Side-chain replacements in an antibody Fv modelled against a Thiotrichales glyoxalase

An aspartate on a helix of the target, a glyoxalase from Thiotrichales, lay within reach of all three heavy-chain CDR loops of the starting antibody Fv. Nothing here was measured: the structures were predicted, and every effect on binding was a computed judgement of the modelled interface.

Target sequence: MLETLKKPGRFCWNGLVTHDVDGAKQFYSELFGWQMEDTVCGEMSLTILSVDGDEIGDIMKMPEDVGETPSMWGGYVTVEDVDLSAARAVKMGGAICVPAQDIPDCGRFCVIKDPQGAMLSLFSHSK

Starting Fv: VH: QVQLVQSGAEVKKPGASVKVSCKASGYINYHEPIHWVRQAPGQRPEWMGWIIPLDGRTKYSQKFQDRVNLTRDTSASTVFMELINLRFEDTAIYYCIRTTGENPWGQGTLVTVSS VL: EIVLTQSPLSLPVTLGQPASISCRSSQDLRNSDGDNILNWFQQRPGQSPRRLIYKGSNRVSGVPDRFSGSGSGTDFTLRISRVEAEDIGVYYCMQHIQVPLTFGQGTRLEIK

The two are predicted to dock like this:
Amino acid sequence: MLETLKKPGRFCWNGLVTHDVDGAKQFYSELFGWQMEDTVCGEMSLTILSVDGDEIGDIMKMPEDVGETPSMWGGYVTVEDVDLSAARAVKMGGAICVPAQDIPDCGRFCVIKDPQGAMLSLFSHSK
Amino acid sequence: QVQLVQSGAEVKKPGASVKVSCKASGYINYHEPIHWVRQAPGQRPEWMGWIIPLDGRTKYSQKFQDRVNLTRDTSASTVFMELINLRFEDTAIYYCIRTTGENPWGQGTLVTVSS
Amino acid sequence: EIVLTQSPLSLPVTLGQPASISCRSSQDLRNSDGDNILNWFQQRPGQSPRRLIYKGSNRVSGVPDRFSGSGSGTDFTLRISRVEAEDIGVYYCMQHIQVPLTFGQGTRLEIK
């Protein structure tokens, strides 16, 4: 992770969940020249996206059993403390969609919903 | 490791309702639904519906759609299955489940319907 | 809905001998990636089911290597190379390529 992306308030990661991983890889590789690296985390397959050696996000397969949920991107914003930011978001009229939890060796995240219903992930980097 | 921990056993009379909780801790793939199934004595498990903890979307089996309601708390760490207008044939062990992972089944909640 | 048919429904086995359980699906269980979206579960008496095999042939971490899964599409097999006393229980196949999730009838494994 570039040091500039660790600054609070910046977008640091982008996740795509899609019904067609191979199609998405082809589309974004051609459109933007992104580097694609397939990996596996437990039972979960991921494609890591990179630009000039810098990891920027991932592509993940939509679970089979949720049917025709639209494919979508989700952004991650760096914060100093996910727990404090989540609590503040609720106080300001937002909601918690995914409670704060650790990602081993990586950091801590949550998913919030703003008062207008838009979802955003918050992330704090491990030191 | 995701752990699914359910509320305790319940005894109900016909016509009553039951609400079973399922706390899901440690999951990372929040797009994955939490499913509910039941298993009557000596029978195979039977699917009742799913809820997506991320946004609360639900889908119900045709058999149960008029009597089951799946909800979540605002933290999305706990989901609930409510079954109304209970009948004797609703006596079963109710499970919340994931379709992936090492321990994808909750420990089960026995619901006994007796007069 | 997808129907899963297991055979046999009752399987008495001598300790140390192999056991084999079949699951046939009314529909192809391969997703767009060619993965078989089928699990095998073991349910011991009085316990919740334990997942043994995912995607038709992959052993779950911590499951003994005497358990193996094979097959593709519509025909799947769970094999126990050497049955042990702890293997007593009911075995289910389950598909999750679509809802409703469906299970086979179950195969009761018993020691002779």
């Amino acid at each position: 992770m570039l040091e500039t992306l660790k600054k609070p308030g910046r977008f640091c990661w982008n996740g795509l969940v899609t019904h067609d991983v191979d199609g998405a890889k082809q589309f974004y590789s051609e459109l933007f020249g992104w580097q694609m690296e397939d990996t596996v985390c437990g039972e979960m397959s991921l494609t890591i996206l990179s630009v000039d050696g810098d990891e920027i996000g991932d592509i993940m397969k939509m679970p089979e059993d949720v049917g025709e949920t639209p494919s979508m991107w989700g952004g991650y914003v760096t914060v100093e403390d996910v727990d404090l930011s989540a609590a503040r978001a609720v106080k300001m009229g937002g909601a918690i969609c995914v409670p704060a939890q650790d990602i081993p060796d990586c950091g801590r995240f949550c998913v919030i919903k703003d008062p207008q219903g838009a979802m955003l992930s918050l992330f704090s980097h491990s030191k | 490791q995701v752990q699914l921990v359910q509320s305790g056993a319940e005894v109900k009379k016909p016509g009553a309702s039951v609400k079973v909780s399922c706390k899901a801790s440690g999951y990372i793939n929040y797009h994955e639904p939490i499913h509910w199934v039941r298993q009557a004595p000596g029978q195979r498990p039977e699917w009742m519906g799913w809820i997506i903890p991320l946004d609360g979307r639900t889908k119900y089996s045709q058999k149960f759609q008029d009597r089951v309601n799946l909800t979540r708390d605002t933290s999305a760490s706990t989901v609930f299955m409510e079954l109304i207008n209970l009948r004797f044939e609703d006596t079963a062990i109710y499970y919340c489940i994931r379709t992936t992972g090492e321990n994808p089944w909750g420990q089960g909640t026995l619901v006994t319907v007796s007069s | 809905e997808i129907v899963l048919t297991q055979s046999p429904l009752s399987l008495p086995v001598t300790l140390g001998q192999p056991a084999s359980i079949s699951c046939r699906s009314s529909q192809d269980l391969r997703n767009s990636d060619g993965d078989n979206i089928l699990n095998w579960f073991q349910q011991r008496p009085g316990q919740s089911p334990r997942r043994l095999i995912y995607k038709g042939s992959n052993r779950v971490s911590g499951v003994p290597d005497r358990f193996s899964g094979s097959g593709s599409g519509t025909d799947f097999t769970l094999r126990i190379s050497r049955v042990e006393a702890e293997d007593i229980g009911v075995y289910y196949c389950m598909q999750h390529i679509q809802v409703p999730l469906t299970f086979g009838q179950g195969t009761r494994l018993e020691i002779k």

Numbering runs sequentially along each chain and follows no antibody scheme. Binder residues carry the prefix VH or VL, and unprefixed residues belong to the target.

The aspartate, D65, formed hydrogen bonds with VH H35 and VH T99 and, through its backbone, with VH W50. Its neighbour V66 lay against VH P33, VH W50 and VH I52. On the target's strands, VH Y30 and VH L54 covered a hydrophobic patch made of V98, F109, V111 and M119. The light chain met the charged residues E43, K61 and E64. Each round made replacements in the best design so far, called the reference, and was compared with it.

In round 1, the variant with VH H31F and VH E32P was predicted to bind the target worse. Both replacements were in CDR-H1. VH H31 had rested on V17, M60 and P63; the phenylalanine kept V17 and P63 but exchanged M60 for M62 and T69. The proline lay against P63, which the glutamate had only grazed, while VH Y30 lost F109. A bulkier ring beside a rigid proline may have shifted the loop on the hydrophobic surface. The starting design remained the reference.

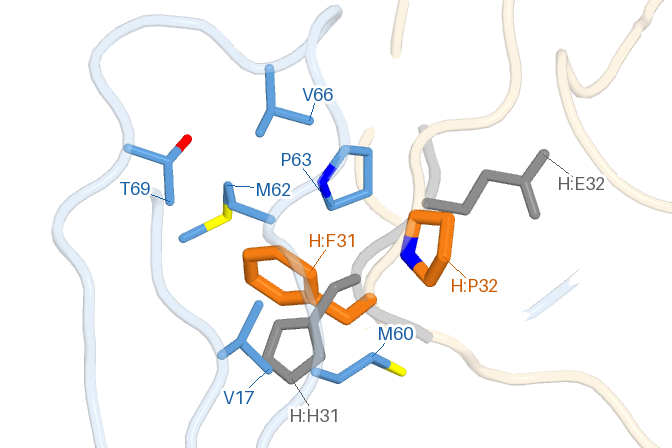
VH H31F and VH E32P near V17, M60, M62, P63, V66 and T69, with old side chains in gray, new ones in orange and target residues in blue. Throughout, dashed lines are the polar contacts of just the one model drawn; the text follows the consensus of the predictions, so the two can differ.

Round 2 introduced VH Y27L and VL V60I, and the computed affinity was higher than that of the reference. In CDR-H1, the tyrosine had only brushed Q101, whereas the leucine settled against Q101 and F109. VH D55 also gained contact with M119. Neither valine nor isoleucine at VL 60, in CDR-L2, touched the target steadily. A compact nonpolar side chain fitting beside F109 was therefore the likelier explanation, although the two replacements were not separated. Both were carried forward.

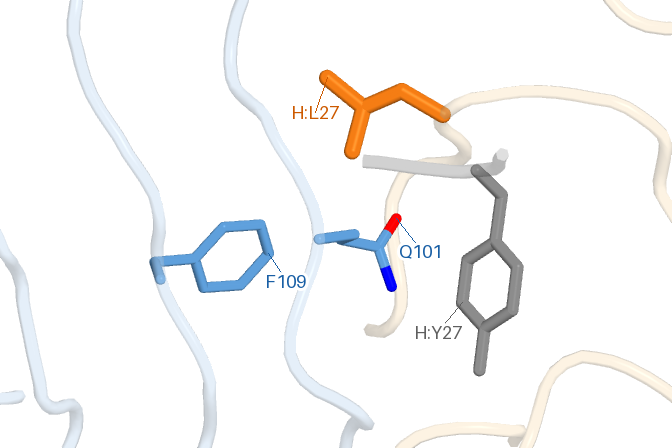
VH Y27L beside Q101 and F109.

In round 3, the binder with VH E32Y, VH P53F, VH T100Q and VL S32T was expected to outbind the reference. The tyrosine lay on P63, which the glutamate had scarcely reached. In CDR-H2, a proline that skimmed C97 gave way to a phenylalanine resting on V98 and P99. The glutamine in CDR-H3 reached E43, where threonine had made no steady contact. In CDR-L1, the hydrogen bond from VL 32 moved from the backbone of H19 to K61.

Elsewhere, VH Y30 gained a hydrogen bond to Y76, the backbone of VH I28 gained one to Q101, and VH H31 lay against M60. VH D55 lost M119, and VH R72 lost its bond to the C97 backbone. Aromatic rings covering nonpolar surface plausibly helped, but no single replacement could be credited. All four entered the reference.

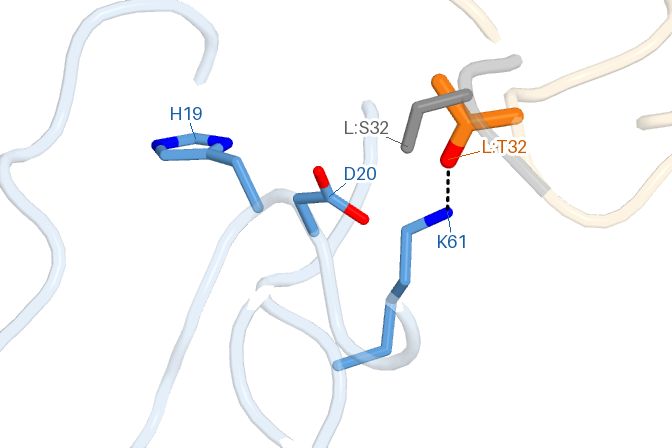
VL S32T near H19, D20 and K61.

Introduced alone in round 4, VH G26D was a predicted improvement for binding. Glycine and aspartate at this CDR-H1 position both made only marginal contact with Q101. The difference appeared next door, where VH L27 exchanged its packing against Q101 for a backbone hydrogen bond to that residue and settled on V98 and P99. Replacing a flexible glycine may have steadied the loop in this arrangement. The variant became the reference.

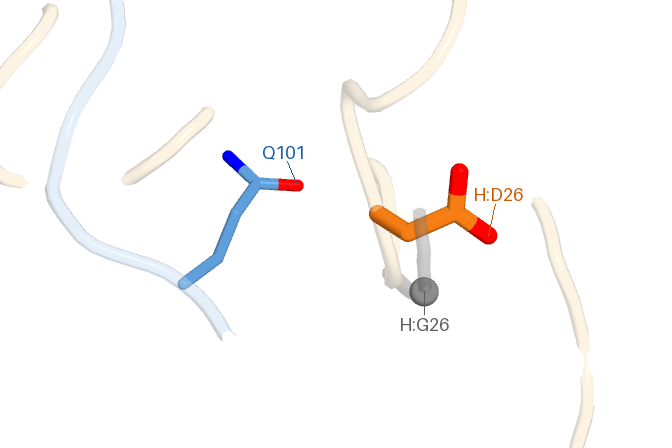
VH G26D next to Q101.

In round 5, the VL N31S variant was predicted to bind about as well as the reference. The CDR-L1 asparagine had both touched E64 and formed a hydrogen bond with it. The shorter serine kept only the touch, and VL T32 lost its bond to K61. These polar bonds apparently added little, perhaps because water could satisfy the same groups. The replacement was not retained.

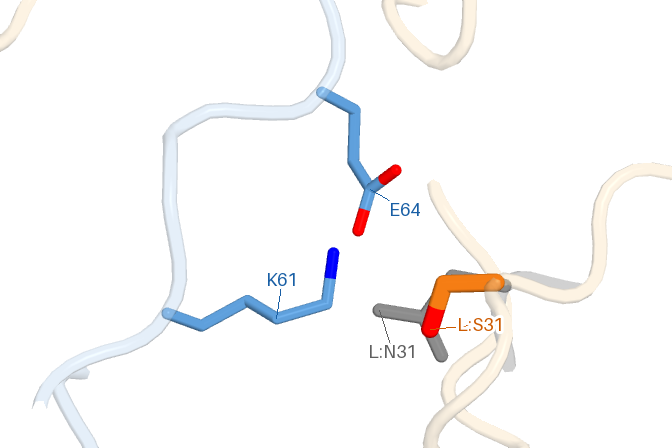
VL N31S near K61 and E64.

Round 6 restored two starting residues through VH L27Y and VH F53P, and the modelled affinity was lower. The tyrosine kept the backbone hydrogen bond to Q101 but lacked the leucine's contact with V98 and P99. The proline gave up the phenylalanine's hold on P99 and only skimmed C97. VL D33 went from lying against K61 to forming a salt bridge with it. The result suggested that nonpolar cover around P99 mattered more than that charge pair, and the reference stood.

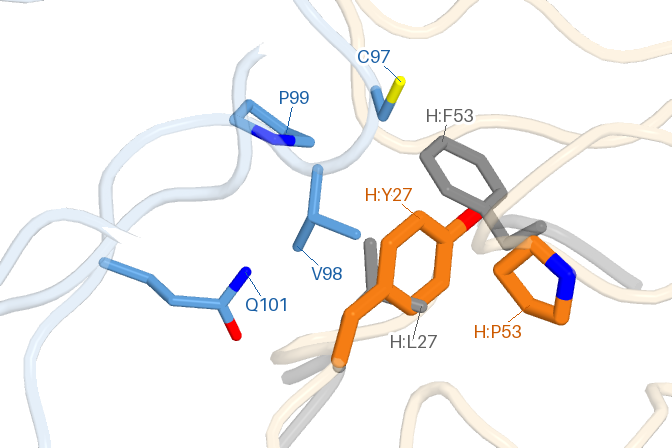
VH L27Y and VH F53P around C97, V98, P99 and Q101.

In round 7, the binder with VH Y32Q, VH R57T, VL Y54L and VL I97L fell far short of the reference in predicted binding. VH Y32 had by then spanned M44, M60 and P63, whereas glutamine hardly reached P63. The threonine lost the arginine's hydrogen bond to T69, and the leucine at framework position VL 54 left E43, as did VH Q100. Either residue at VL 97, in CDR-L3, only grazed E64. New contacts, including VH N29 with M44 and the VH E102 backbone with E43, evidently did not compensate for losses spread across the site. The set was discarded.

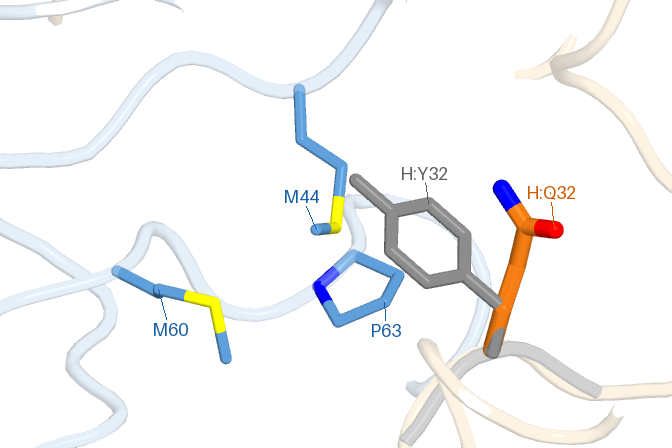
VH Y32Q near M44, M60 and P63.

Combined in round 8, VH D26G, VH H31A, VH Y32Q and VL T32S were a large predicted setback. No reliable bound arrangement emerged, so the new contacts could not be read. In the reference, VH H31 and VH Y32 had together covered V17, M44, M60 and P63, VL T32 had bonded to K61, and VH D26 had sat at the edge of Q101. Removing both rings while restoring the glycine may have left CDR-H1 with less grip and more freedom. None was kept.

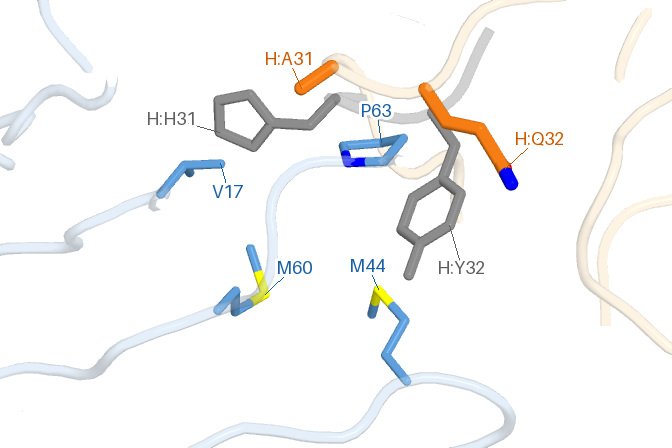
VH H31A and VH Y32Q with V17, M44, M60 and P63.

In round 9, the variant with VH I28M and VH Y32R was computed to bind far worse. The methionine lay against I103 and F109, which the isoleucine had only brushed. The arginine kept M44 and P63 but lost M60, and VL D33 again formed a salt bridge with K61. A flexible, charged side chain was probably a poor substitute for a flat ring among methionines, though a cost from VH I28M could not be excluded. The reference was unchanged.

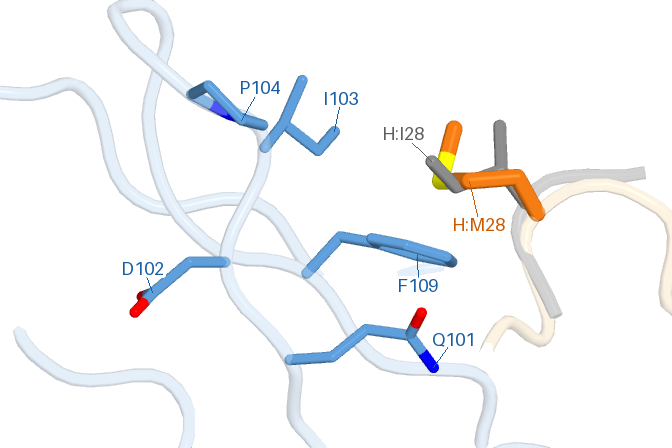
VH I28M beside Q101, D102, I103, P104 and F109.

Round 10 made VH W50G and VH D55S in CDR-H2, and the expected affinity was lower than that of the reference. Glycine removed both the tryptophan's hydrogen bond to the D65 backbone and its cover of V66. The serine made no steady contact, but the aspartate had scarcely touched M119. VL T32 also lost its bond to K61. Loss of the indole, which offers a hydrogen-bond donor and a broad nonpolar face together, was the more probable cause. Neither replacement was adopted.

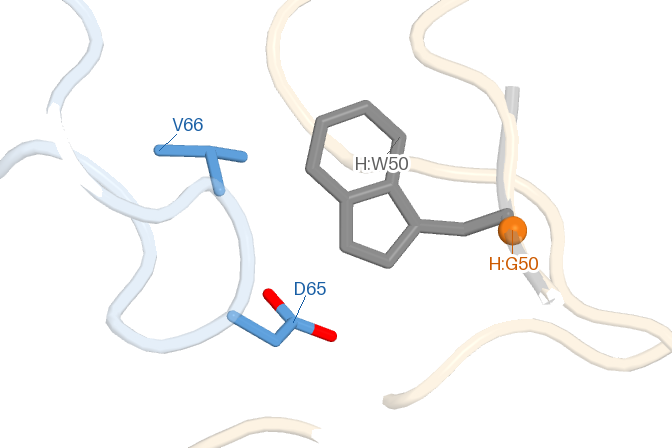
VH W50G next to D65 and V66.

In round 11, the binder with VH P33M alone was predicted to underperform the reference by a wide margin. The CDR-H1 proline had sat against D65 and V66, and with methionine the complex could not be modelled with confidence. The longer side chain may have crowded the helix, or the loop may have depended on proline's fixed backbone. The proline stayed.

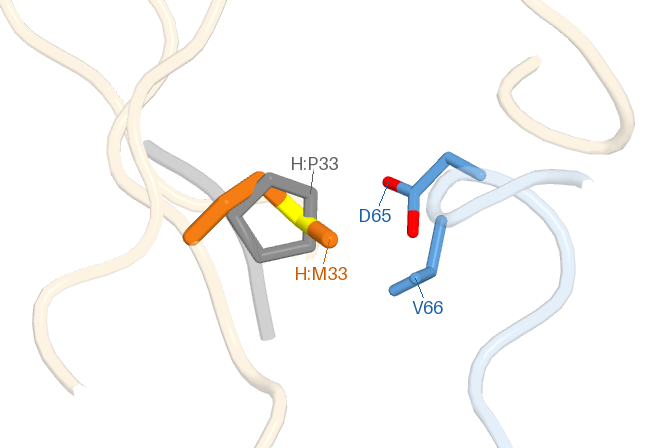
VH P33M beside D65 and V66.

Introduced together in round 12, VH D55I, VH R57K, VH Q100H and VL Y54L were a severe setback for modelled binding. The isoleucine made fuller contact with M119 than the aspartate had. The lysine, however, only grazed E68 and T69, losing the arginine's hydrogen bond, and the histidine had less contact with E43 than the glutamine. The leucine still lay against E43, but VL K55 lost its bond to that residue's backbone, and framework residue VH T74 lost its packing against I96. Weaker holds at several edges seemed to outweigh the added nonpolar contacts, and the set was dropped.

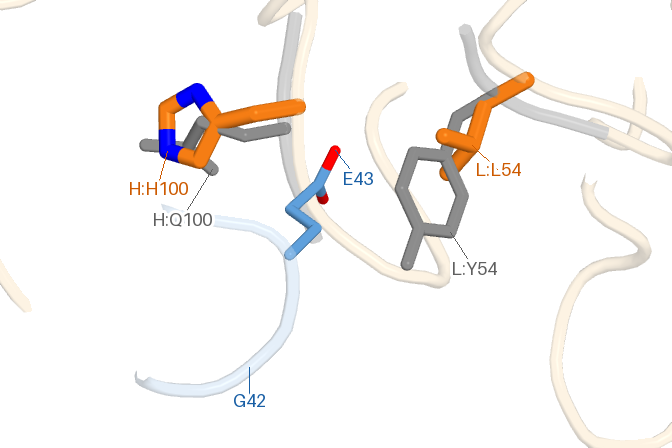
VL Y54L and VH Q100H near G42 and E43.

In round 13, the variant with VH Y30D and VL I60T was predicted to bind far worse. The tyrosine had covered V98, F109 and V111 while forming a hydrogen bond with Y76; the aspartate made no steady contact. The threonine lost only a faint touch on E43. Contacts also shifted more widely, with VH L27 leaving P99, VH P33 leaving D65 and VH Q100 moving from E43 to P63. A short, charged side chain facing the hydrophobic patch was the likely cause. The reference was retained.

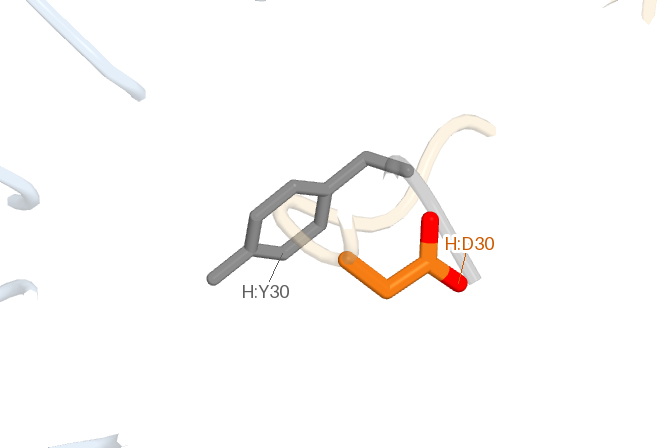
VH Y30D, with the old binder laid onto the new pose and no target residue close enough to be drawn.

Round 14 paired VH F53I with VH G101Y, and the computed affinity was much lower. The isoleucine lost the phenylalanine's contact with P99 and only skimmed C97. In CDR-H3, the glycine's backbone had formed a hydrogen bond with E43, which the tyrosine barely reached. VH Q100 and VL K55 also lost their contacts with E43, despite gains elsewhere at M44, H19 and K61. The tyrosine may have crowded a close approach that glycine allowed, but its effect was not separated from the loss at P99. Neither replacement was kept.

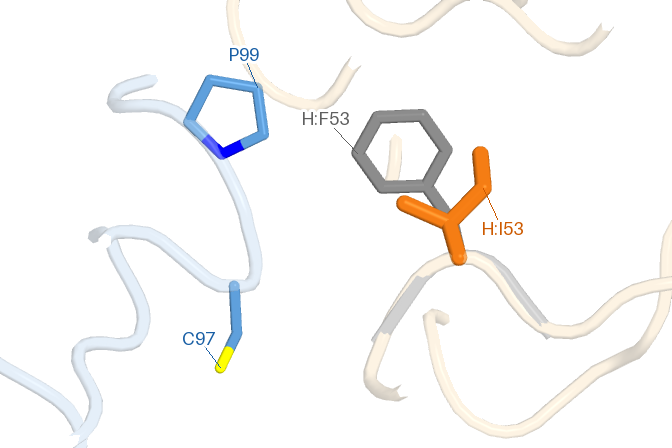
VH F53I near C97 and P99.

The best design overall was the reference established in round 4. It carried VH G26D, VH Y27L, VH E32Y, VH P53F, VH T100Q, VL S32T and VL V60I. Its interface was modelled with confidence, and its predicted binding was far better than that of the starting Fv.

Final Fv: VH: QVQLVQSGAEVKKPGASVKVSCKASDLINYHYPIHWVRQAPGQRPEWMGWIIFLDGRTKYSQKFQDRVNLTRDTSASTVFMELINLRFEDTAIYYCIRTQGENPWGQGTLVTVSS VL: EIVLTQSPLSLPVTLGQPASISCRSSQDLRNTDGDNILNWFQQRPGQSPRRLIYKGSNRISGVPDRFSGSGSGTDFTLRISRVEAEDIGVYYCMQHIQVPLTFGQGTRLEIK

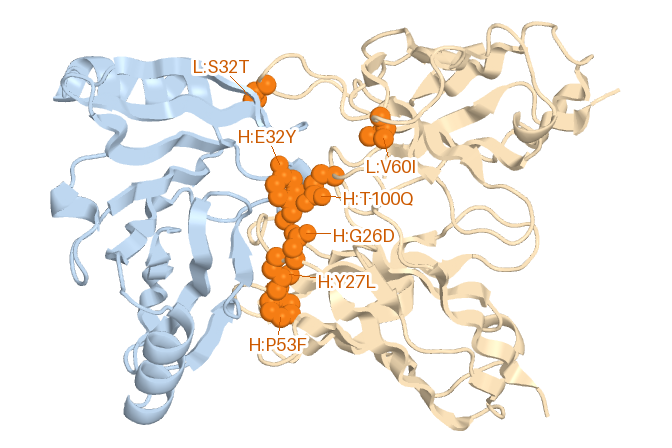
The whole final complex, with the target in pale blue, the binder in pale orange and side chains that differ from the start as orange spheres.

Overall, the predictions favored a binder that covered the target's nonpolar surfaces closely, chiefly through CDR-H1 and CDR-H2. The surface spanning V98, P99, F109 and V111 was best served by leucine at VH 27, tyrosine at VH 30 and phenylalanine at VH 53. The surface formed by V17, M44, M60 and P63 suited histidine at VH 31 and tyrosine at VH 32. At D65 and V66, the favored designs kept proline at VH 33 and tryptophan at VH 50. They also kept arginine at VH 57 for T69, and glutamine and glycine at VH 100 and VH 101 for E43. Aspartate was preferred to glycine at VH 26, although it hardly touched the target.

The predictions disfavored variants with aspartate at VH 30, glutamine or arginine at VH 32, methionine at VH 33, glycine at VH 50 or a bulky ring at VH 101. Light-chain hydrogen bonds to K61 and E64 appeared dispensable, and a salt bridge to K61 did not rescue lost packing. Only the preferences at VH 26 and VH 33 and the tolerance at VL 31 rested on single replacements; the rest were inferred from combined replacements and their modelled contacts.